Target, an HTH arsR-type domain-containing protein from the Terrabacteria group: MLNDNLFEVLAEPNRRTILDYLRVKECTVGEMVDLMQLSQPGVSKHLRILREAGLVSLRKEAQRHVYSLNAKPLEEIHDWLMPYRQFWTNKLDHLERLLDEDETP

Starting minibinder, 86 residues: IDWPLLIEALAELEKHDPDAGALRFMVEANVRQKAARAAGLGDPDDEDLTPEQRGIRIGSFLMDFRAPFLSPQMQRVVEKYRRRRQ

Predicted starting complex, target first:
Amino acid sequence: MLNDNLFEVLAEPNRRTILDYLRVKECTVGEMVDLMQLSQPGVSKHLRILREAGLVSLRKEAQRHVYSLNAKPLEEIHDWLMPYRQFWTNKLDHLERLLDEDETP
Amino acid sequence: IDWPLLIEALAELEKHDPDAGALRFMVEANVRQKAARAAGLGDPDDEDLTPEQRGIRIGSFLMDFRAPFLSPQMQRVVEKYRRRRQ
Repeated sequence: MLNDNLFEVLAEPNRRTILDYLRVKECTVGEMVDLMQLSQPGVSKHLRILREAGLVSLRKEAQRHVYSLNAKPLEEIHDWLMPYRQFWTNKLDHLERLLDEDETP
Repeated sequence: IDWPLLIEALAELEKHDPDAGALRFMVEANVRQKAARAAGLGDPDDEDLTPEQRGIRIGSFLMDFRAPFLSPQMQRVVEKYRRRRQ
């Protein structure tokens, strides 16, 4: 079952931007601060929230603390949302047909 | 995609199908949030959000997720609405 908190975590745009960077390359806090144009306390807070939600992992690599993406919760969200693709596709097709209905009585 | 025109089309179609209103809200939330970020108004901390602002943030996220899948249909709705409006 999806965790309701996970949607709130992902709804914040800066946290999604962090995940986008981590999808490309794992990063330290300092590297993330440089990429984000946010304060270090702000980035650290987002990373903590993401880690507590299971979306990022922290590991020590020599003298570096490296954050990486954990995609498993994202896979669960994908699986939950994918059936709704057809629902909205069908809905938009219906709305399109309403526009096709001519005023030709 | 012409987002303002799509919002207008969905508002008209809402008279016939209330589900168009739900889609209109998500599109509006997405446009508003992106405009605010572009203007530098920032992203409030989680603790500072009203319930309304939280709903806007979540709605915008869900629209961002849906947009790649719905873009062909949204484009067609916009184009047909534009022609009908004259």

The site spanned two regions of the target. Near the N-terminus, nonpolar F7, L10, A11 and P13 lay among charged E8, E12, R15 and R16, with K45 nearby. Toward the C-terminus, a helical surface presented L81, W88, L92, L95 and L99, bordered by K91, D93, E96 and D100. The binder's helix 3 reached both regions, supported by helices 1 and 2 and the loops. All structures and outcomes here came from prediction, and none from measurement. Each design was made from the best so far, the incumbent, and compared with it.

With the replacements F61D and Q73N, the binder was predicted to bind the target less readily. Binder F61 had rested against target F7, L10, A11 and R16, and binder Q73 against target L92. The variant could not be placed reliably, so its new contacts were unknown. Trading an aromatic ring for a carboxylate in a largely nonpolar patch was a plausible cost, though Q73N was not tested separately. The starting design remained the incumbent.

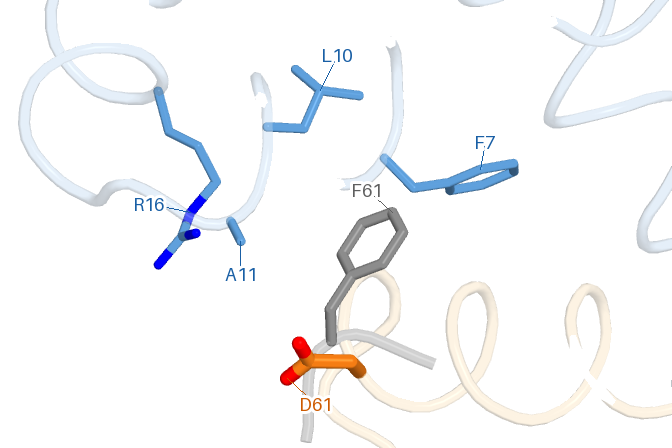
Binder F61D, with the old side chain in gray, the new one in orange, and target F7, L10, A11 and R16 in blue. Throughout, dashed lines are the polar contacts of just the one model drawn; only those that persist from model to model count as bonds in the text.

The model suggested that I58M with Q73A enhanced recognition of the target. Binder I58 had contacted only target A11, whereas the longer, flexible methionine also reached F7 and E8. Binder A73 kept the contact with target L92. Elsewhere, binder R37 gained a hydrogen bond to target N14, and binder D17 lost its salt bridge to target K91. Broader packing by methionine may have helped, but neither replacement was isolated. Both were carried forward.

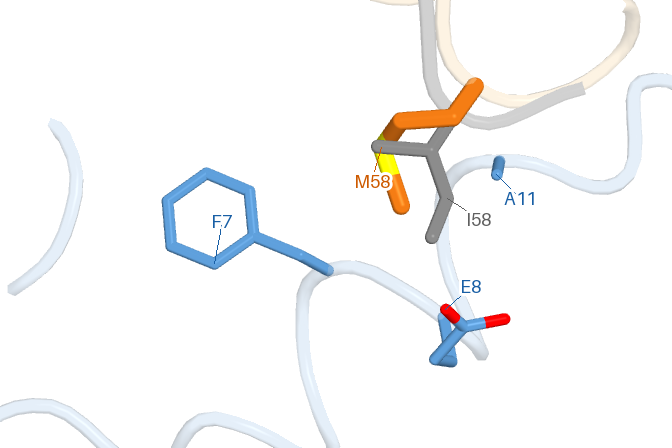
Binder I58M beside target F7, E8 and A11.

Judged against the incumbent, M58I with L70F gave greatly diminished predicted binding. The first replacement removed the methionine that had spanned target F7, E8 and A11. The second put a bulkier, rigid ring where binder L70 had fitted against target W88 and L92. Lost reach and crowding were both possible, but no dependable complex emerged to show either, and the pair was dropped.

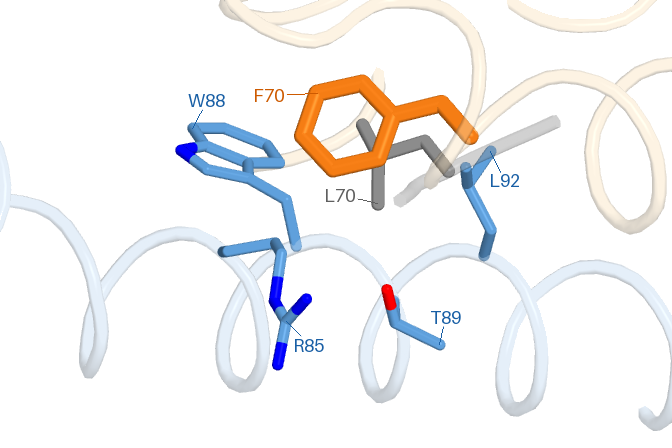
Binder L70F with target R85, W88, T89 and L92.

The design with R57W and R76T had much lower computed affinity than the incumbent. Binder R57 had lain along target A11 and E12, close to the like-charged R15, while binder R76 had formed salt bridges with target D93 and E96. The new arrangement was uncertain. Threonine could not supply those salt bridges, and any relief of repulsion near R15 apparently failed to offset the pair's costs.

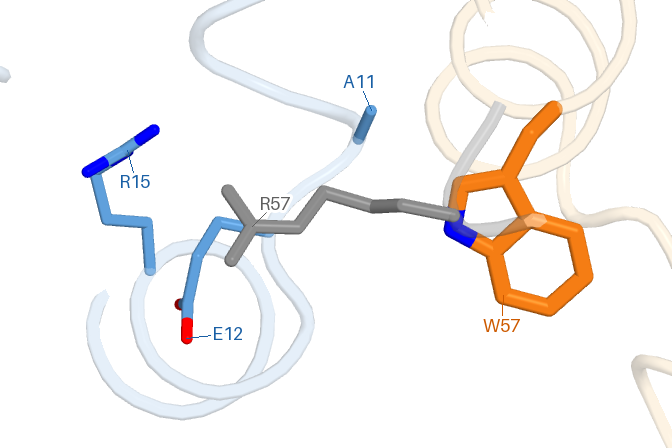
Binder R57W, overlaid on the earlier design's pose, with target A11, E12 and R15.

For L13I with R54I, the predicted change in binding was a decrease. Binder L13, on helix 1, had nestled among target L95, L98 and L99, and binder R54 had formed a salt bridge with target E8. The variant's contacts could not be assigned. Isoleucine branches nearer the backbone than leucine and may have fitted the leucine cluster less well, while at position 54 it removed the charge needed to pair with E8.

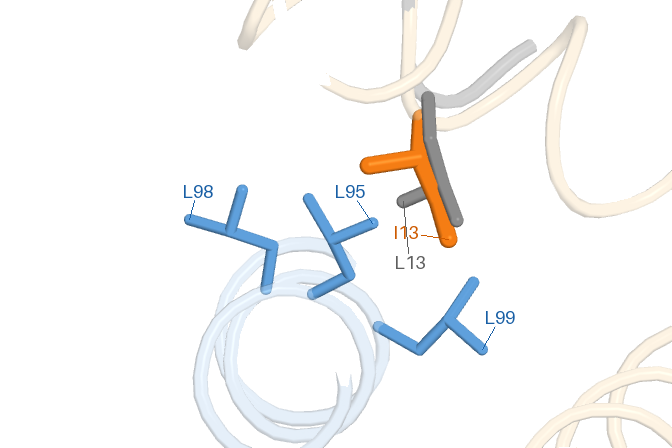
Binder L13I among target L95, L98 and L99.

As for the L49D and V77I variant, it was expected to bind far worse. Binder L49 sat in a loop without lasting target contact, and binder V77, on helix 3, had leaned on target E96. The model found no trustworthy placement, and the old contacts did not explain so large a loss.

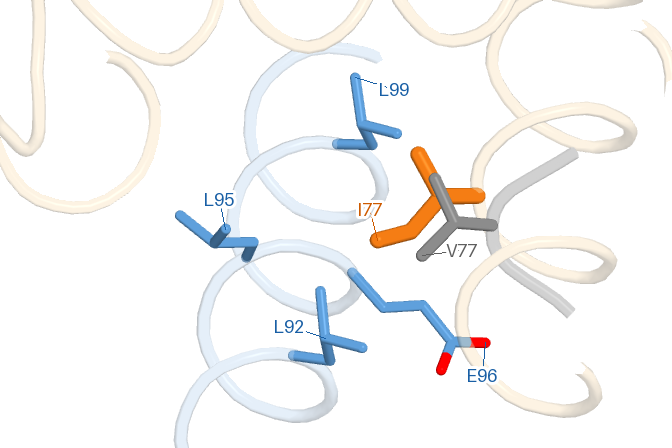
Binder V77I near target L92, L95, E96 and L99.

Carrying R37W and R76Y, the binder was predicted to engage the target much less readily. Binder R37 had covered target P13 and hydrogen-bonded to N14, and binder R76 had paired with target D93 and E96. Where the rings would settle remained unresolved. Neutral aromatics seemed poor substitutes for flexible, charged side chains at these polar spots, although the loss could not be divided between them.

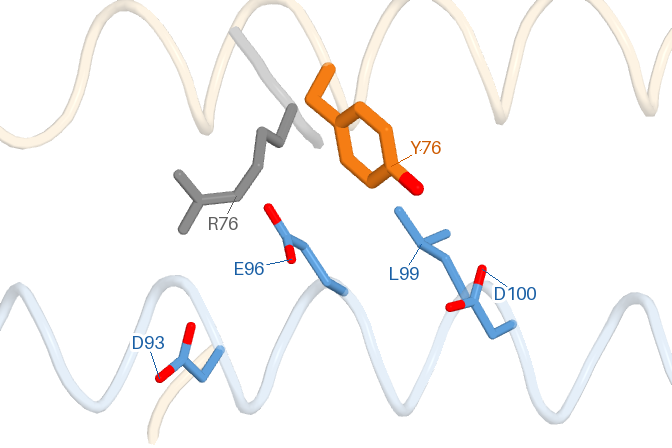
Binder R76Y with target D93, E96, L99 and D100.

Modelling suggested that R37T with D46W strongly hindered recognition. Threonine was probably too short to reproduce the reach of binder R37 to target P13 and N14. Tryptophan removed the negative charge through which binder D46, in a loop, had paired with target R15. Both readings rested on the incumbent's contacts, since the variant yielded no reliable bound structure.

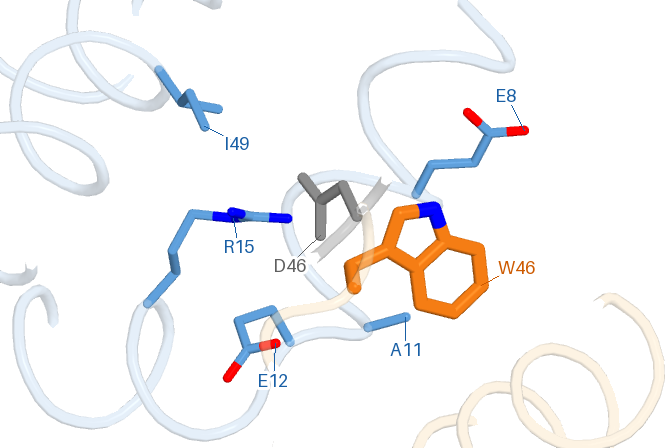
Binder D46W with target E8, A11, E12, R15 and I49.

Relative to the incumbent, H16Y with R57I sharply reduced modelled binding. Binder H16 had only grazed target L98 and D102, while binder R57 had run alongside target A11 and E12. No new contacts could be trusted. A long, positive side chain may have suited the surroundings of E12 despite nearby target R15, though the larger tyrosine could also have interfered.

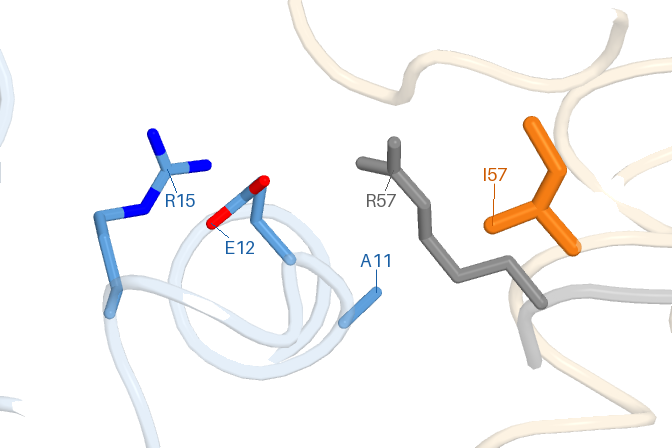
Binder R57I beside target A11, E12 and R15.

Predicted affinity for L10I with R57Y stood far below the incumbent's. Binder L10 had made only glancing contact with target L95, and the variant's position on the target was unclear. Tryptophan, isoleucine and tyrosine had now each replaced binder R57 in a much poorer design. That pointed to a preference for arginine beside target A11 and E12, with the caveat that each had come with another replacement.

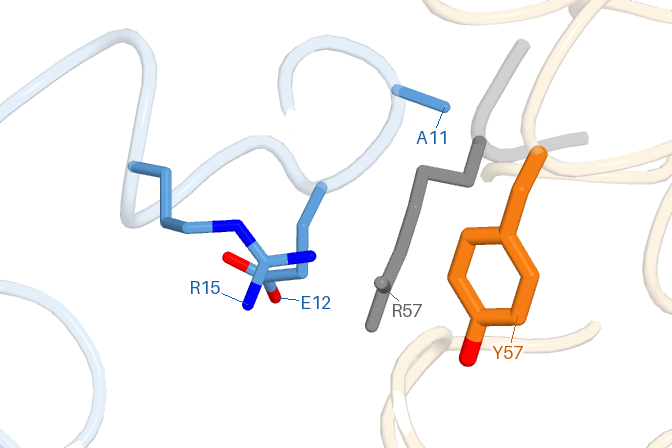
Binder R57Y beside target A11, E12 and R15.

For R66F with A73G, the computed change in binding was a large increase. Binder R66 had contacted only target W88, whereas F66 settled against L81, Y84, R85 and W88. Binder G73 retained just a faint contact with target L92. Elsewhere, binder L23 gained contact with target W88, and binder D17 recovered its salt bridge to target K91. Filling a largely hydrophobic patch with a ring, while removing a positive charge near target R85, seemed the likeliest explanation, but glycine's share was unknown. This design became the incumbent.

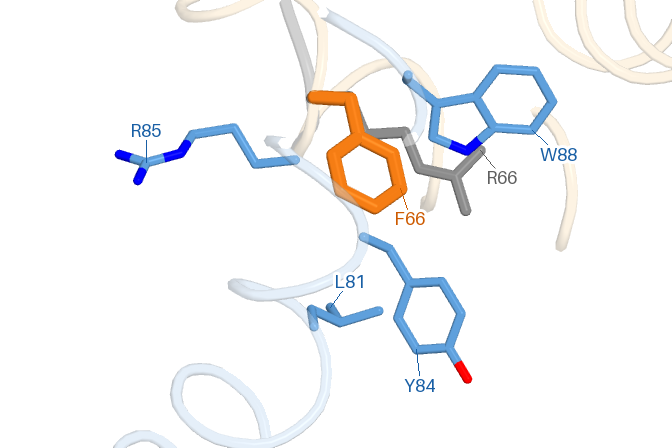
Binder R66F with target L81, Y84, R85 and W88.

The L13I and F61E variant came out binding far worse in the model. Binder L13 had contacted target L95, L98 and L99, and binder F61 had covered target F7, L10, A11 and R16. No convincing complex was obtained. The result echoed the design containing F61D and suggested that an acid could not stand in for the ring, even near R16. However, L13I had also appeared in a poorer design, so both remained suspect.

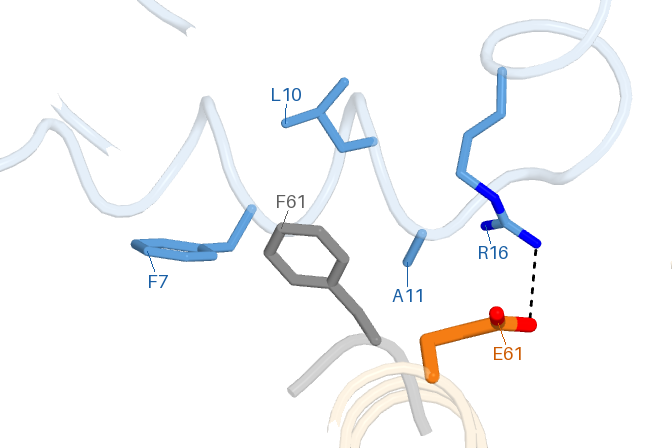
Binder F61E with target F7, L10, A11 and R16.

With D17L and R54F, the binder was expected to bind much less readily. Binder D17 had touched target L95 and formed a salt bridge with K91, while binder R54 by then only brushed target E8. Both replacements exchanged a charge for hydrophobic bulk near a charged partner, which may have been unfavorable. The predicted arrangement was too uncertain to confirm this.

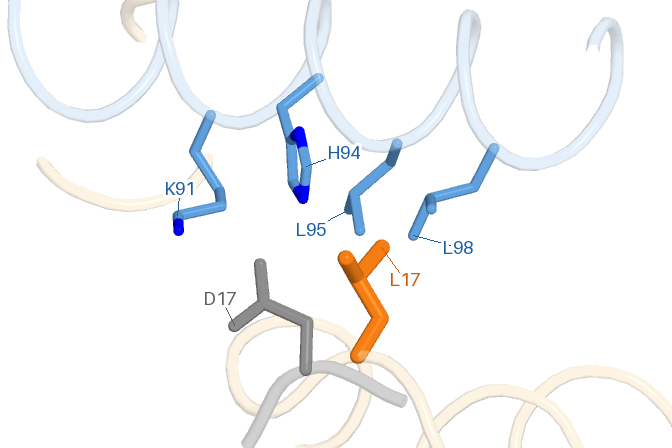
Binder D17L, overlaid on the earlier design's pose, with target K91, H94, L95 and L98.

The model indicated that Q33K with R37H, both on helix 2, hindered recognition. Binder Q33 had sat against target P13, which K33 only skimmed. Binder H37 kept neither the arginine's contact with P13 nor its hydrogen bond to target N14. Farther away, binder F69 lost contact with target M82. A looser hold around P13 and N14 was a reasonable explanation, consistent with the designs containing R37W and R37T.

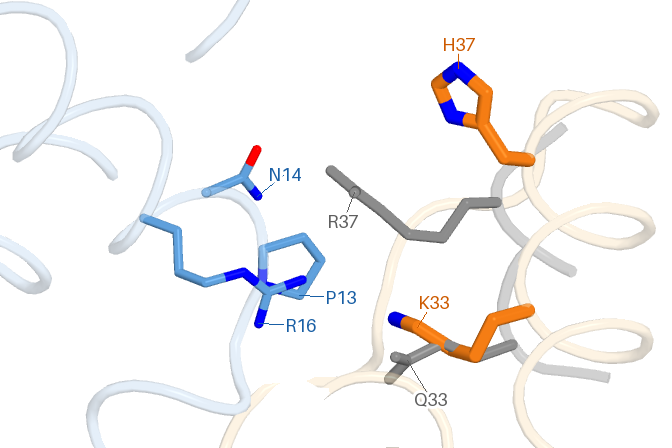
Binder R37H and Q33K with target P13, N14 and R16.

Judged against the incumbent, D17G with D45N left predicted binding about the same. Binder G17 gave up the contacts with target K91 and L95, and binder N45 made a hydrogen bond to target K45 in place of a salt bridge. Binder L23 also lost contact with target W88 and L92. The contacts did not explain why this cost so little. The D17 salt bridge appeared dispensable, so its removal alone was unlikely to account for the result with D17L and R54F. The incumbent was kept.

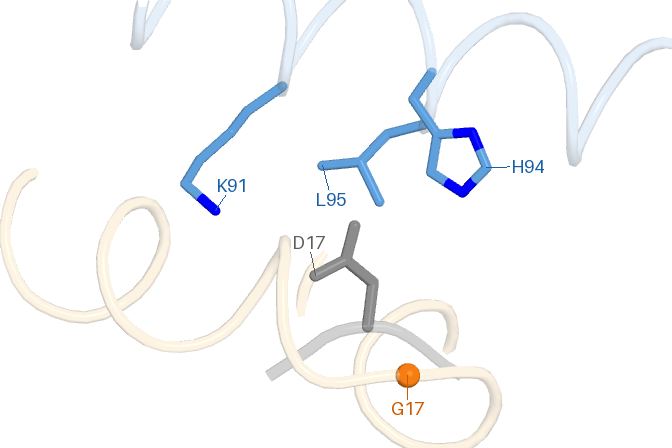
Binder D17G near target K91, H94 and L95.

With I1P and D46E, computed affinity improved over the incumbent. Neither residue at binder position 1 made sustained target contact, and binder E46 preserved the salt bridge to target R15. Binder D43 gained packing and a hydrogen bond with target H46, and binder F65 reached target H78, while binder E47 lost its salt bridge to target K45. The longer acid may have let the loop settle differently, though a contribution from proline could not be excluded. Both replacements were kept.

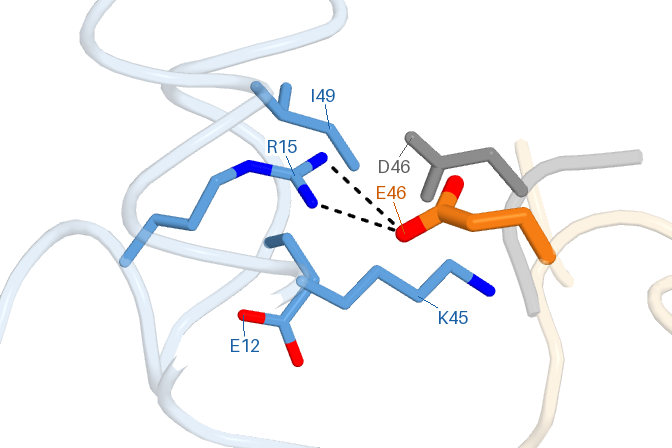
Binder D46E with target E12, R15, K45 and I49.

That design was the best overall, with a confidently modelled interface and far better predicted binding than the start. It carried I1P, D46E, I58M, R66F and Q73G: PDWPLLIEALAELEKHDPDAGALRFMVEANVRQKAARAAGLGDPDEEDLTPEQRGIRMGSFLMDFFAPFLSPGMQRVVEKYRRRRQ

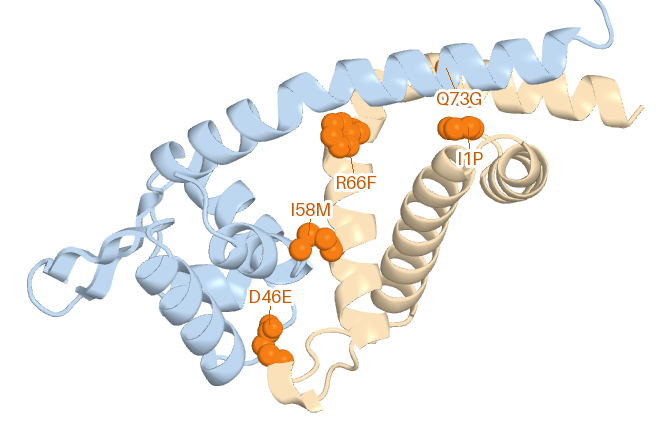
The final complex, with the target in pale blue, the binder in pale orange, and side chains that differ from the start as orange spheres.

The predictions favored a binder whose helix 3 laid hydrophobic side chains across both regions of the site. In the N-terminal region, flexible M58 and aromatic F61 of the binder covered target F7 and A11. In the C-terminal region, the binder rings F65, F66 and F69 covered the target surface from H78 to W88, binder L23 and L70 met target W88 and L92, and binder L13 joined target L95, L98 and L99. Around this core, the favored side chains were long and charged: binder R37 at target P13 and N14, binder R57 at target E12, an acid at binder position 46 facing target R15, and binder R76 and K80 along the target's acidic D93, E96 and D100. Glycine was tolerated at binder positions 17 and 73.

The predictions disfavored designs with an acid at binder position 61, isoleucine at 13, extra bulk at 70 or 77, a hydrophobic residue at 46 or 54, or loss of arginine at 37, 57 or 76. Because replacements always came in pairs, these preferences were inferences, best supported where different designs pointed the same way.